# Shaping a nanobody against a head-to-tail adaptor

The target, a head-to-tail adaptor from Microbacteriaceae: MAELDSFAKPEDMESRTEGLIPTTRPFLDEALAAASLAIRNHCGWHIAPVVEQVQYAGGRDTVFLPSRRITELVFVVNDGTVLDAGALDFDEDTGQVFGPRWSARRRGLVITYRHGLDTIPADVVDLTLQVAARALGSPLGVTREQSLASSITWTATAAGVAGGTVLLAHEKDSLAAYTLGWTS

The starting nanobody: QVQLAESGGGLVQAGGSLRLSCAASGRTDSIELMGWFRQAPGKERDFVAGILLDDGSPYYADSVKGRFTITRDNYKNTLYLQMDSLKPEDTAVYYCKGVSAYNPGEYGYAVWGQGTLVTVSS

Modelled complex:
């Protein structure tokens, strides 16, 4: 429950590459996990699945949670007063939470909430596979720009795979719908 | 990686008292909020009491305020719920819950105990 899965499975890679990168490829799981983490770090949140966490807020007139998909507010304390979380309104897509006058103190508002997408979007799965293939040293995953910008030697080790999981500029652009506005 | 284990449930007559315990083990350093929830038969799980681990501030549902006291023993990693002046309406399975803090790009999680039954007879 505390561990997040990769956005794609080894079987997805084998199917997409028609066997060029089979499920038995060394470090395939590591490459998928590293690609998923790179995407999450760029976007500023975990994206999928639905998880629960606590966030401190306050000190501003408006409250935005770090999410592009809120599903439920679970527990809300504003300046020490427990609010009826089920009665509060929120914008699930922007992360804004509507309510009373929010605490003027930084960290004076505590919110526990559930958020994330039920299903991993197909474009996120596809990008994960692309980035992972590149990290494994596959010709399908390596660009001329990445080869020139770094003297990365694609290796058969877990450390080498992690060092090769870098998002390209156009890949970052393709994630705009999932990216928090304040995390650039 | 965090495990919660409740104990202390049982049968008690109205007006009586019980003390519930929740022992936390494993990697507990990421947990920011712990609390008690309860679920009566055929009902949804309701918030009972919570405690912020940062400063130890307790919070209570209106239905239990003044009757229940939540405390934490940081040394033993144990959460307690002292339940006084119990009513038949307090009959439920009581669950201990822990919730992690937000960190960008990292895991958010909640963990539940397996529950302990409290029955309050009239």
């Amino acid at each position: 429950m505390a561990e997040l899965d990769s956005f794609a499975k080894p079987e997805d890679m084998e199917s997409r590459t028609e066997g060029l990168i089979p499920t038995t490829r060394p470090f395939l799981d590591e490459a998928l996990a590293a690609a998923s983490l790179a995407i999450r770090n760029h976007c500023g949140w975990h994206i999928a699945p639905v998880v629960e966490q606590v966030q401190y807020a306050g000190g501003r007139d408006t409250v935005f949670l770090p999410s592009r998909r809120i599903t439920e507010l679970v527990f809300v304390v504003n300046d020490g007063t427990v609010l009826d979380a089920g009665a509060l309104d929120f914008d699930e897509d922007t992360g804004q939470v509507f309510g009373p006058r929010w605490s003027a103190r930084r960290r004076g508002l505590v919110i526990t909430y559930r958020h994330g997408l039920d299903t991993i979007p197909a474009d996120v799965v596809d990008l994960t596979l692309q980035v992972a293939a590149r990290a494994l040293g596959s010709p399908l995953g390596v660009t001329r720009e990445q080869s020139l910008a770094s003297s990365i030697t694609w290796t058969a080790t877990a450390a080498g795979v992690a060092g090769g999981t870098v998002l390209l500029a156009h890949e970052k652009d393709s994630l705009a719908a999932y990216t928090l506005g304040w995390t650039s | 990686q965090v495990q919660l284990a409740e104990s202390g449930g049982g049968l008690v007559q109205a007006g009586g008292s019980l003390r519930l315990s929740c022992a936390a083990s494993g990697r507990t350093d990421s947990i920011e909020l712990m609390g008690w929830f309860r679920q009566a038969p055929g009902k949804e799980r309701d918030f009972v009491a919570g405690i912020l681990l940062d400063d130890g501030s307790p919070y209570y549902a209106d239905s239990v305020k003044g009757r229940f006291t939540i405390t934490r023993d940081n040394y033993k990693n144990t959460l307690y719920l002292q339940m006084d002046s119990l009513k038949p309406e307090d009959t439920a399975v009581y669950y201990c819950k822990g919730v992690s803090a937000y960190n960008p790009g990292e895991y958010g999680y909640a963990v539940w105990g397996q529950g302990t039954l409290v029955t309050v007879s009239s």

The site centers on the target's strand from V51 to Y56, with a neighboring patch around F75, V77 and V110. The nanobody's CDR3 loop runs along that strand, pairing its backbone with target E52 and V54, while CDR1, CDR2 and framework residue F47 cover the patch. Salt bridges join binder K97 to target E52 and binder D54 to target R107.

All structures and outcomes here are model predictions, unverified by experiment. Numbering is sequential along each chain, not an antibody scheme, and every substitution is in the binder.

## S100Q, G105L and Y107F

The sequence containing S100Q, G105L and Y107F is predicted to bind the target much more loosely than the starting design. In the original CDR3, S100 pairs with the backbone of target V54, G105 grazes the stretch from target L37 to W45, and Y107 rests on target A2, E3 and L4. The variant has no reliable pose, so its contacts are unknown, though leucine may crowd a spot that glycine fits.

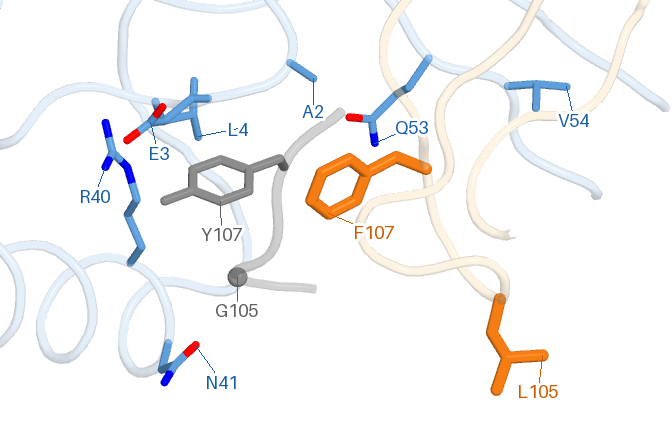
Y107F and G105L laid onto the earlier pose near target A2, E3, L4, R40 and N41, with old side chains gray, new ones orange and target residues blue. Here and below, any dashes link polar atoms that lie close in one sampled model; the text counts only contacts that most of the models share.

## Y102S and P104M

After Y102S and P104M, the predicted affinity is about the same. Binder Y102 lies against target Q53, Q55 and P66 and hydrogen-bonds to the backbones of target G44 and V54, whereas serine only brushes Q53. Binder M104 loses proline's faint touch on target G44, and binder Y107 leaves target A2. These losses don't explain the even result, and the starting design stays.

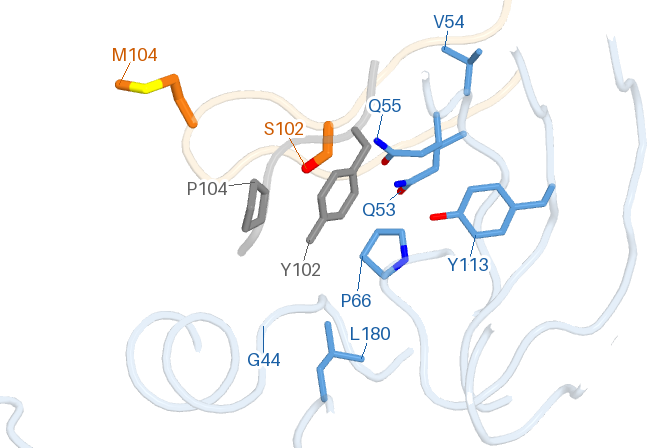
Y102S and P104M near target G44, Q53, V54, Q55 and P66.

## L52T and A110I

With L52T and A110I, the binder is expected to hold the target far less firmly. Binder L52 in CDR2 sits against target V110, and A110 in CDR3 against target E52. Threonine may be too short and polar for the former spot, or isoleucine too bulky for the latter, but no dependable pose emerges to tell us.

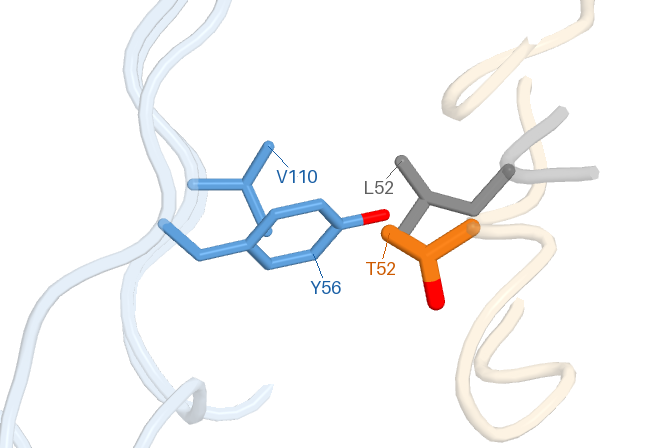
L52T beside target Y56 and V110.

## Y102Q and Y107D

The sequence containing Y102Q and Y107D binds much more loosely in the model, with no clear placement. Both CDR3 rings are gone, including the one covering target A2, E3 and L4. Since the variant with serine at 102 holds its ground, suspicion leans toward D107, whose negative charge could clash with target E3.

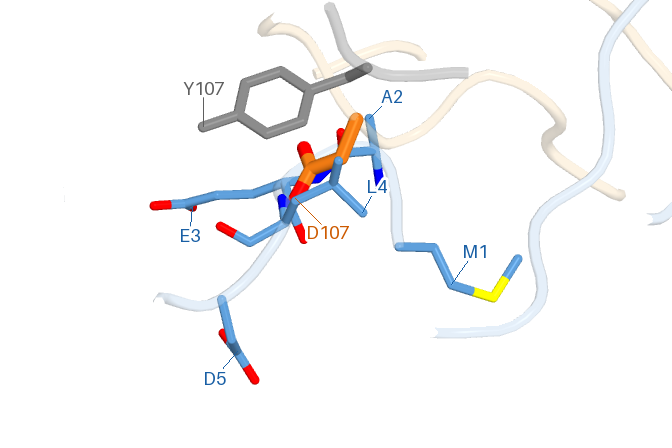
Y107D laid onto the earlier pose beside target M1 through D5.

## L52W and Y107I

After L52W and Y107I, the computed affinity is far lower and the pose is uncertain. Both positions stay hydrophobic, but their shapes change. Tryptophan may overfill binder L52's place against target V110, and branched isoleucine may fit poorly where binder Y107 meets the target's N-terminus.

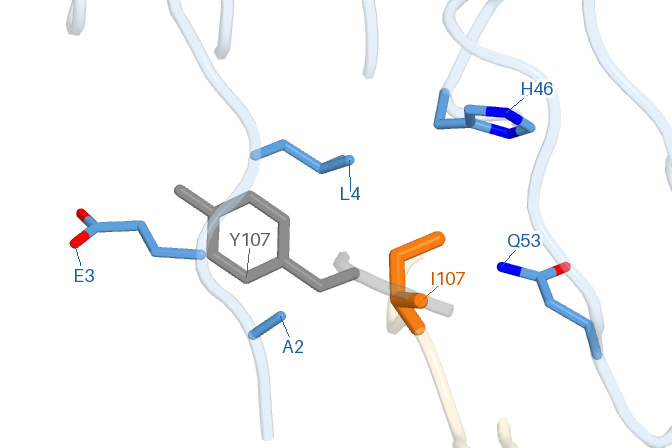
Y107I near target A2, E3, L4, H46 and Q53.

## E32G and V99I

With E32G and V99I, the binder is predicted to hold the target less firmly. Binder E32 in CDR1 leans on target V54 and hydrogen-bonds to target Y56, using a side chain that glycine lacks. Binder V99 nestles among target E52, Q53, V54 and T112, where an extra carbon may not fit. The model cannot place this variant convincingly.

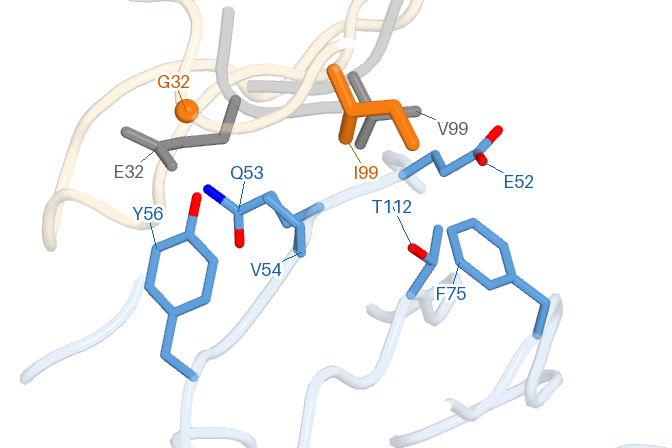
V99I and E32G near target E52, Q53, V54, Y56 and T112.

## L52F, Y59R and V99F

The sequence containing L52F, Y59R and V99F is expected to bind much more loosely. Binder Y59 in CDR2 spreads over target F75, V77, G80 and V82, a nonpolar surface that seems ill suited to arginine's charge. The phenylalanines also add bulk facing target V110 and the central strand. With no trustworthy pose, any of these could be responsible.

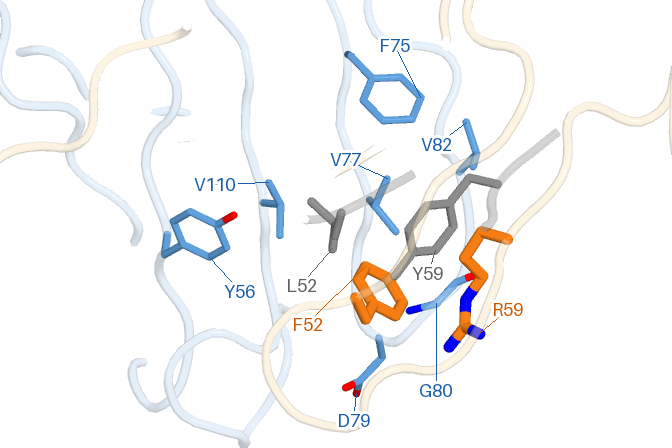
Y59R and L52F near target Y56, F75, V77, G80, V82 and V110.

## L33I and Y109H

After L33I and Y109H, the predicted affinity is much lower, and the binder finds no settled position. Binder L33 contacts target F75, while binder Y109 touches target A2 and pairs with the backbone of target E52. Isoleucine's earlier branch point or histidine's smaller, more polar ring might disturb that fit.

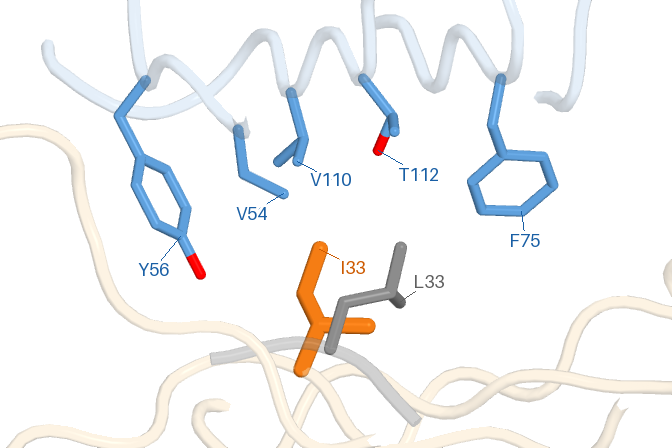
L33I near target V54, Y56, F75, V110 and T112.

## S100T, G105F and Y107W

With S100T, G105F and Y107W, the modelled binder holds the target less firmly. All three residues grow: at the backbone pairing with target V54, beside target R40 and N41, and against the target's N-terminus. Crowding is plausible, although the pose is too doubtful to show it.

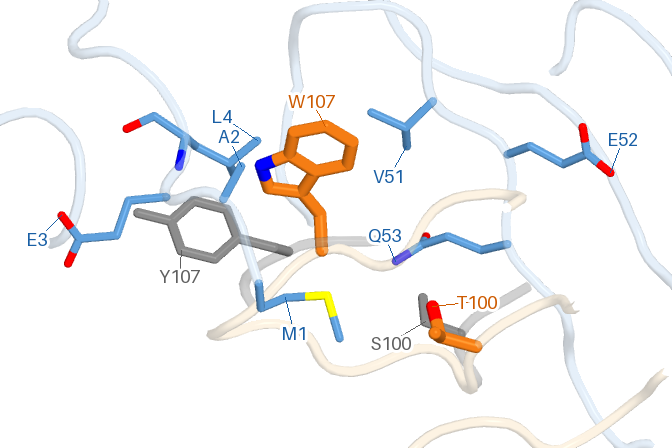
Y107W and S100T near target A2, E3, L4, E52 and Q53.

## G105D and G108S

The sequence containing G105D and G108S is predicted to bind far more loosely and lacks a credible pose. Both binder glycines only skim the target, G108 along V51 to Q53. Every variant replacing G105 has now lost ground, hinting that the loop needs glycine's small size or flexibility there, though that change is never tested alone.

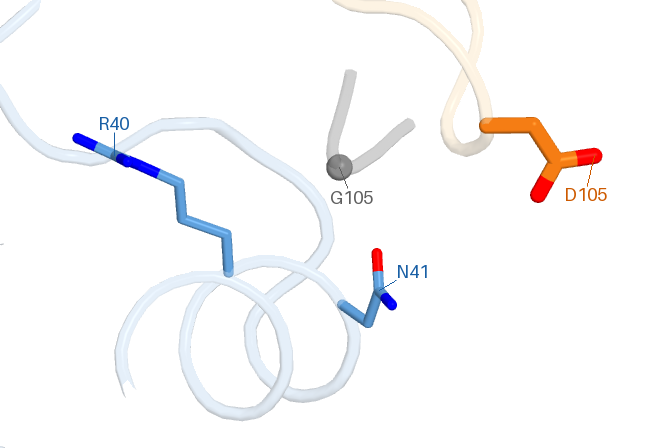
G105D laid onto the earlier pose beside target R40 and N41.

## L52F, V99A and Y107F

After L52F, V99A and Y107F, the expected affinity is much lower, again without a usable pose. Alanine offers less surface to target E52, Q53, V54 and T112, and both phenylalanines have appeared in earlier losing variants. Smaller and larger replacements for binder V99 have now accompanied losses, suggesting a close fit. The starting design remains the best design so far.

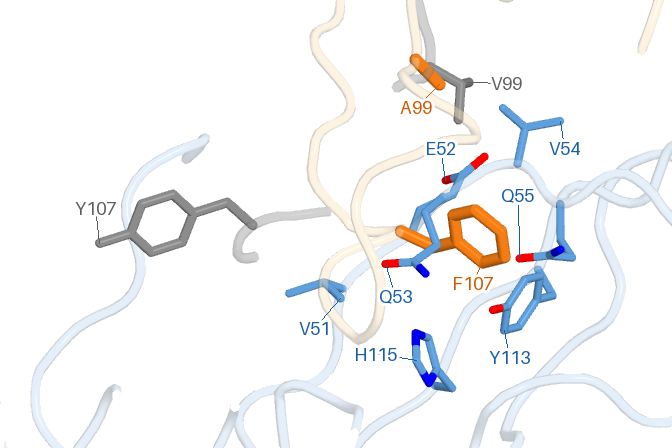
Y107F and V99A laid onto the earlier pose near target V51 through Q55.

## N103D and Y107P

With N103D and Y107P, the binder is predicted to hold the target far more firmly, and both substitutions carry forward. Binder P107 keeps tyrosine's contact with target L4 but trades A2 and E3 for target R40 and H46. Binder D103 just brushes target Q53, where asparagine has no lasting contact.

Elsewhere, binder L33 gains target V54, F47 gains target V82 and P104 gains target G44. Binder Y59 loses target F75 and V82, and Y109 loses target A2. Proline may stiffen CDR3 into a better-fitting shape, which the other replacements at 107 could not do, but its contribution can't be separated from D103's.

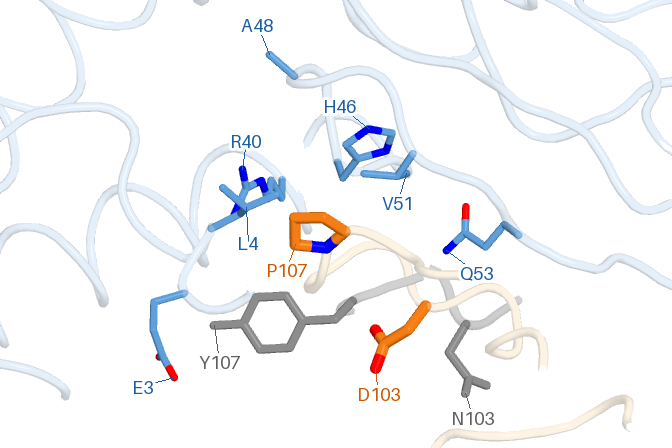
Y107P and N103D near target L4, R40, H46 and Q53.

## E32M and K97Y

The sequence containing E32M and K97Y is expected to bind much more loosely than the new best design so far, and its pose is unresolved. Methionine cannot reproduce binder E32's hydrogen bond to target Y56, nor tyrosine binder K97's salt bridge to target E52. Losing these polar anchors likely outweighs any added hydrophobic surface.

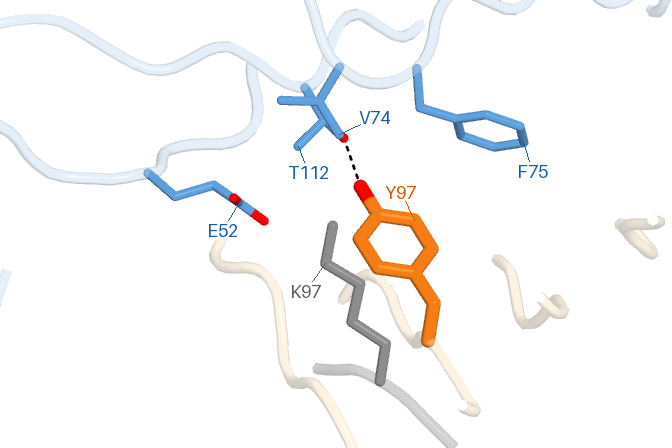
K97Y near target E52, V74, F75 and T112.

## E106Y, G108L and Y109D

After E106Y, G108L and Y109D, the predicted affinity is higher, and all three are kept. Binder E106 only grazes target H46 and Q53, whereas tyrosine lies against target M1 and L37. Binder L108 turns a faint touch into a backbone hydrogen bond to target Q53, so glycine is not essential there.

Binder D109 still bonds to the backbone of target E52, and adds contact with target V51 and a salt bridge to target R114, a charge match that tyrosine and histidine cannot offer. Binder P104 shifts from target G44 to W45, Y102 gains target H115, and L33 loses target V54. The credit belongs to the group.

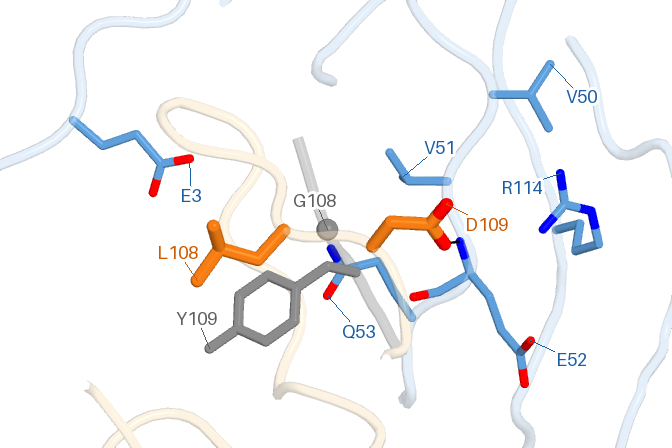
Y109D and G108L near target V51, E52, Q53 and R114.

## I31L and L52M

With I31L and L52M, the binder holds the target more firmly in the model, and this becomes the best design so far. Binder residue 31 makes no stable contact in either form. Binder M52 touches target Y56 and V110, as leucine does by this stage, and binder L33 regains target V54. Flexible methionine may settle in better than short threonine or rigid rings, but the contacts say little about which substitution helps.

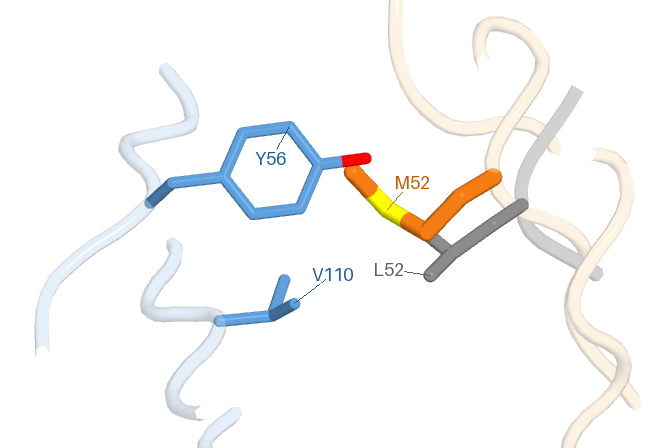
L52M beside target Y56 and V110.

## D55V and Y106F

The sequence containing D55V and Y106F is predicted to bind much more loosely. Binder F106 still meets target L37, while V55 loses aspartate's slight touch on target Y56. Binder L33 comes away from target V54 and F75, and Y102 moves its hydrogen bond from the backbone of target G44 to H46. Binder E32 gains packing on target Y56 and a salt bridge to target R107, which evidently do not compensate. The variant is dropped.

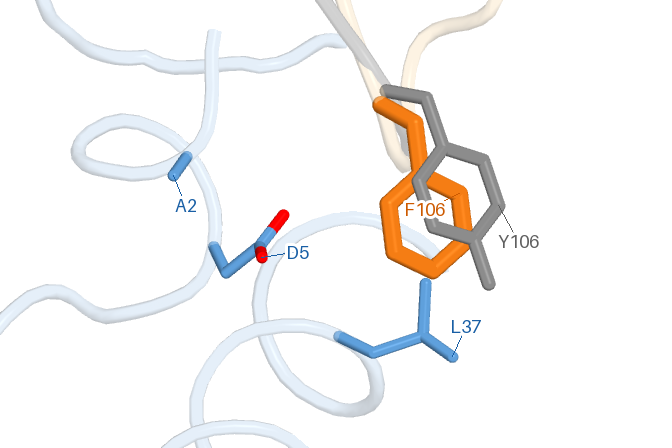
Y106F near target A2, D5 and L37.

## What this target wants

The best design overall carries I31L, L52M, N103D, E106Y, Y107P, G108L and Y109D. It has a confidently modelled interface and is predicted to bind far more tightly than the start.

Its sequence: QVQLAESGGGLVQAGGSLRLSCAASGRTDSLELMGWFRQAPGKERDFVAGIMLDDGSPYYADSVKGRFTITRDNYKNTLYLQMDSLKPEDTAVYYCKGVSAYDPGYPLDAVWGQGTLVTVSS

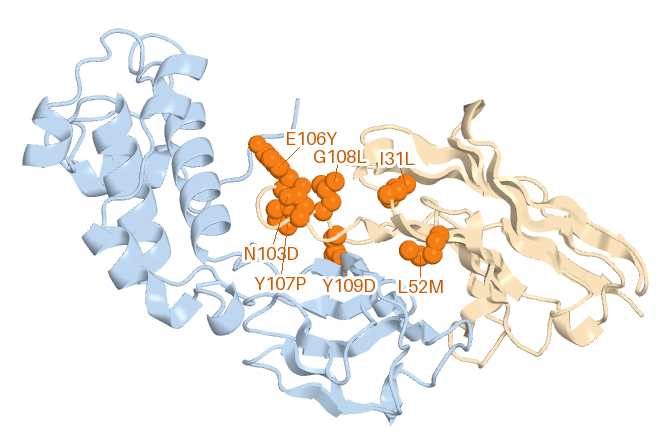
The final complex, with the target pale blue, the binder pale orange and side chains that differ from the start as orange spheres.

The predictions favor a CDR3 that follows the target's V51 to Y56 strand, with binder V99 fitted against it and S100 and Y102 pairing with the backbone of target V54. Further along, they favor glycine at binder position 105, tyrosine at 106 against target L37, and proline at 107 against target R40, H46 and V51.

The target's nonpolar patch suits binder L33 and F47 on F75, Y59 on V77 and G80, and a flexible methionine at 52 on Y56 and V110. Around it, the favored polar partners are binder K97 for target E52, D109 for target R114, D54 for target R107 and E32 for target Y56.

The predictions argue against rings or threonine at binder position 52, resizing V99, replacing G105, removing the polar anchors at 32 and 97, and combining D55V with Y106F. Because every variant changes several residues, these preferences are inferred from combinations.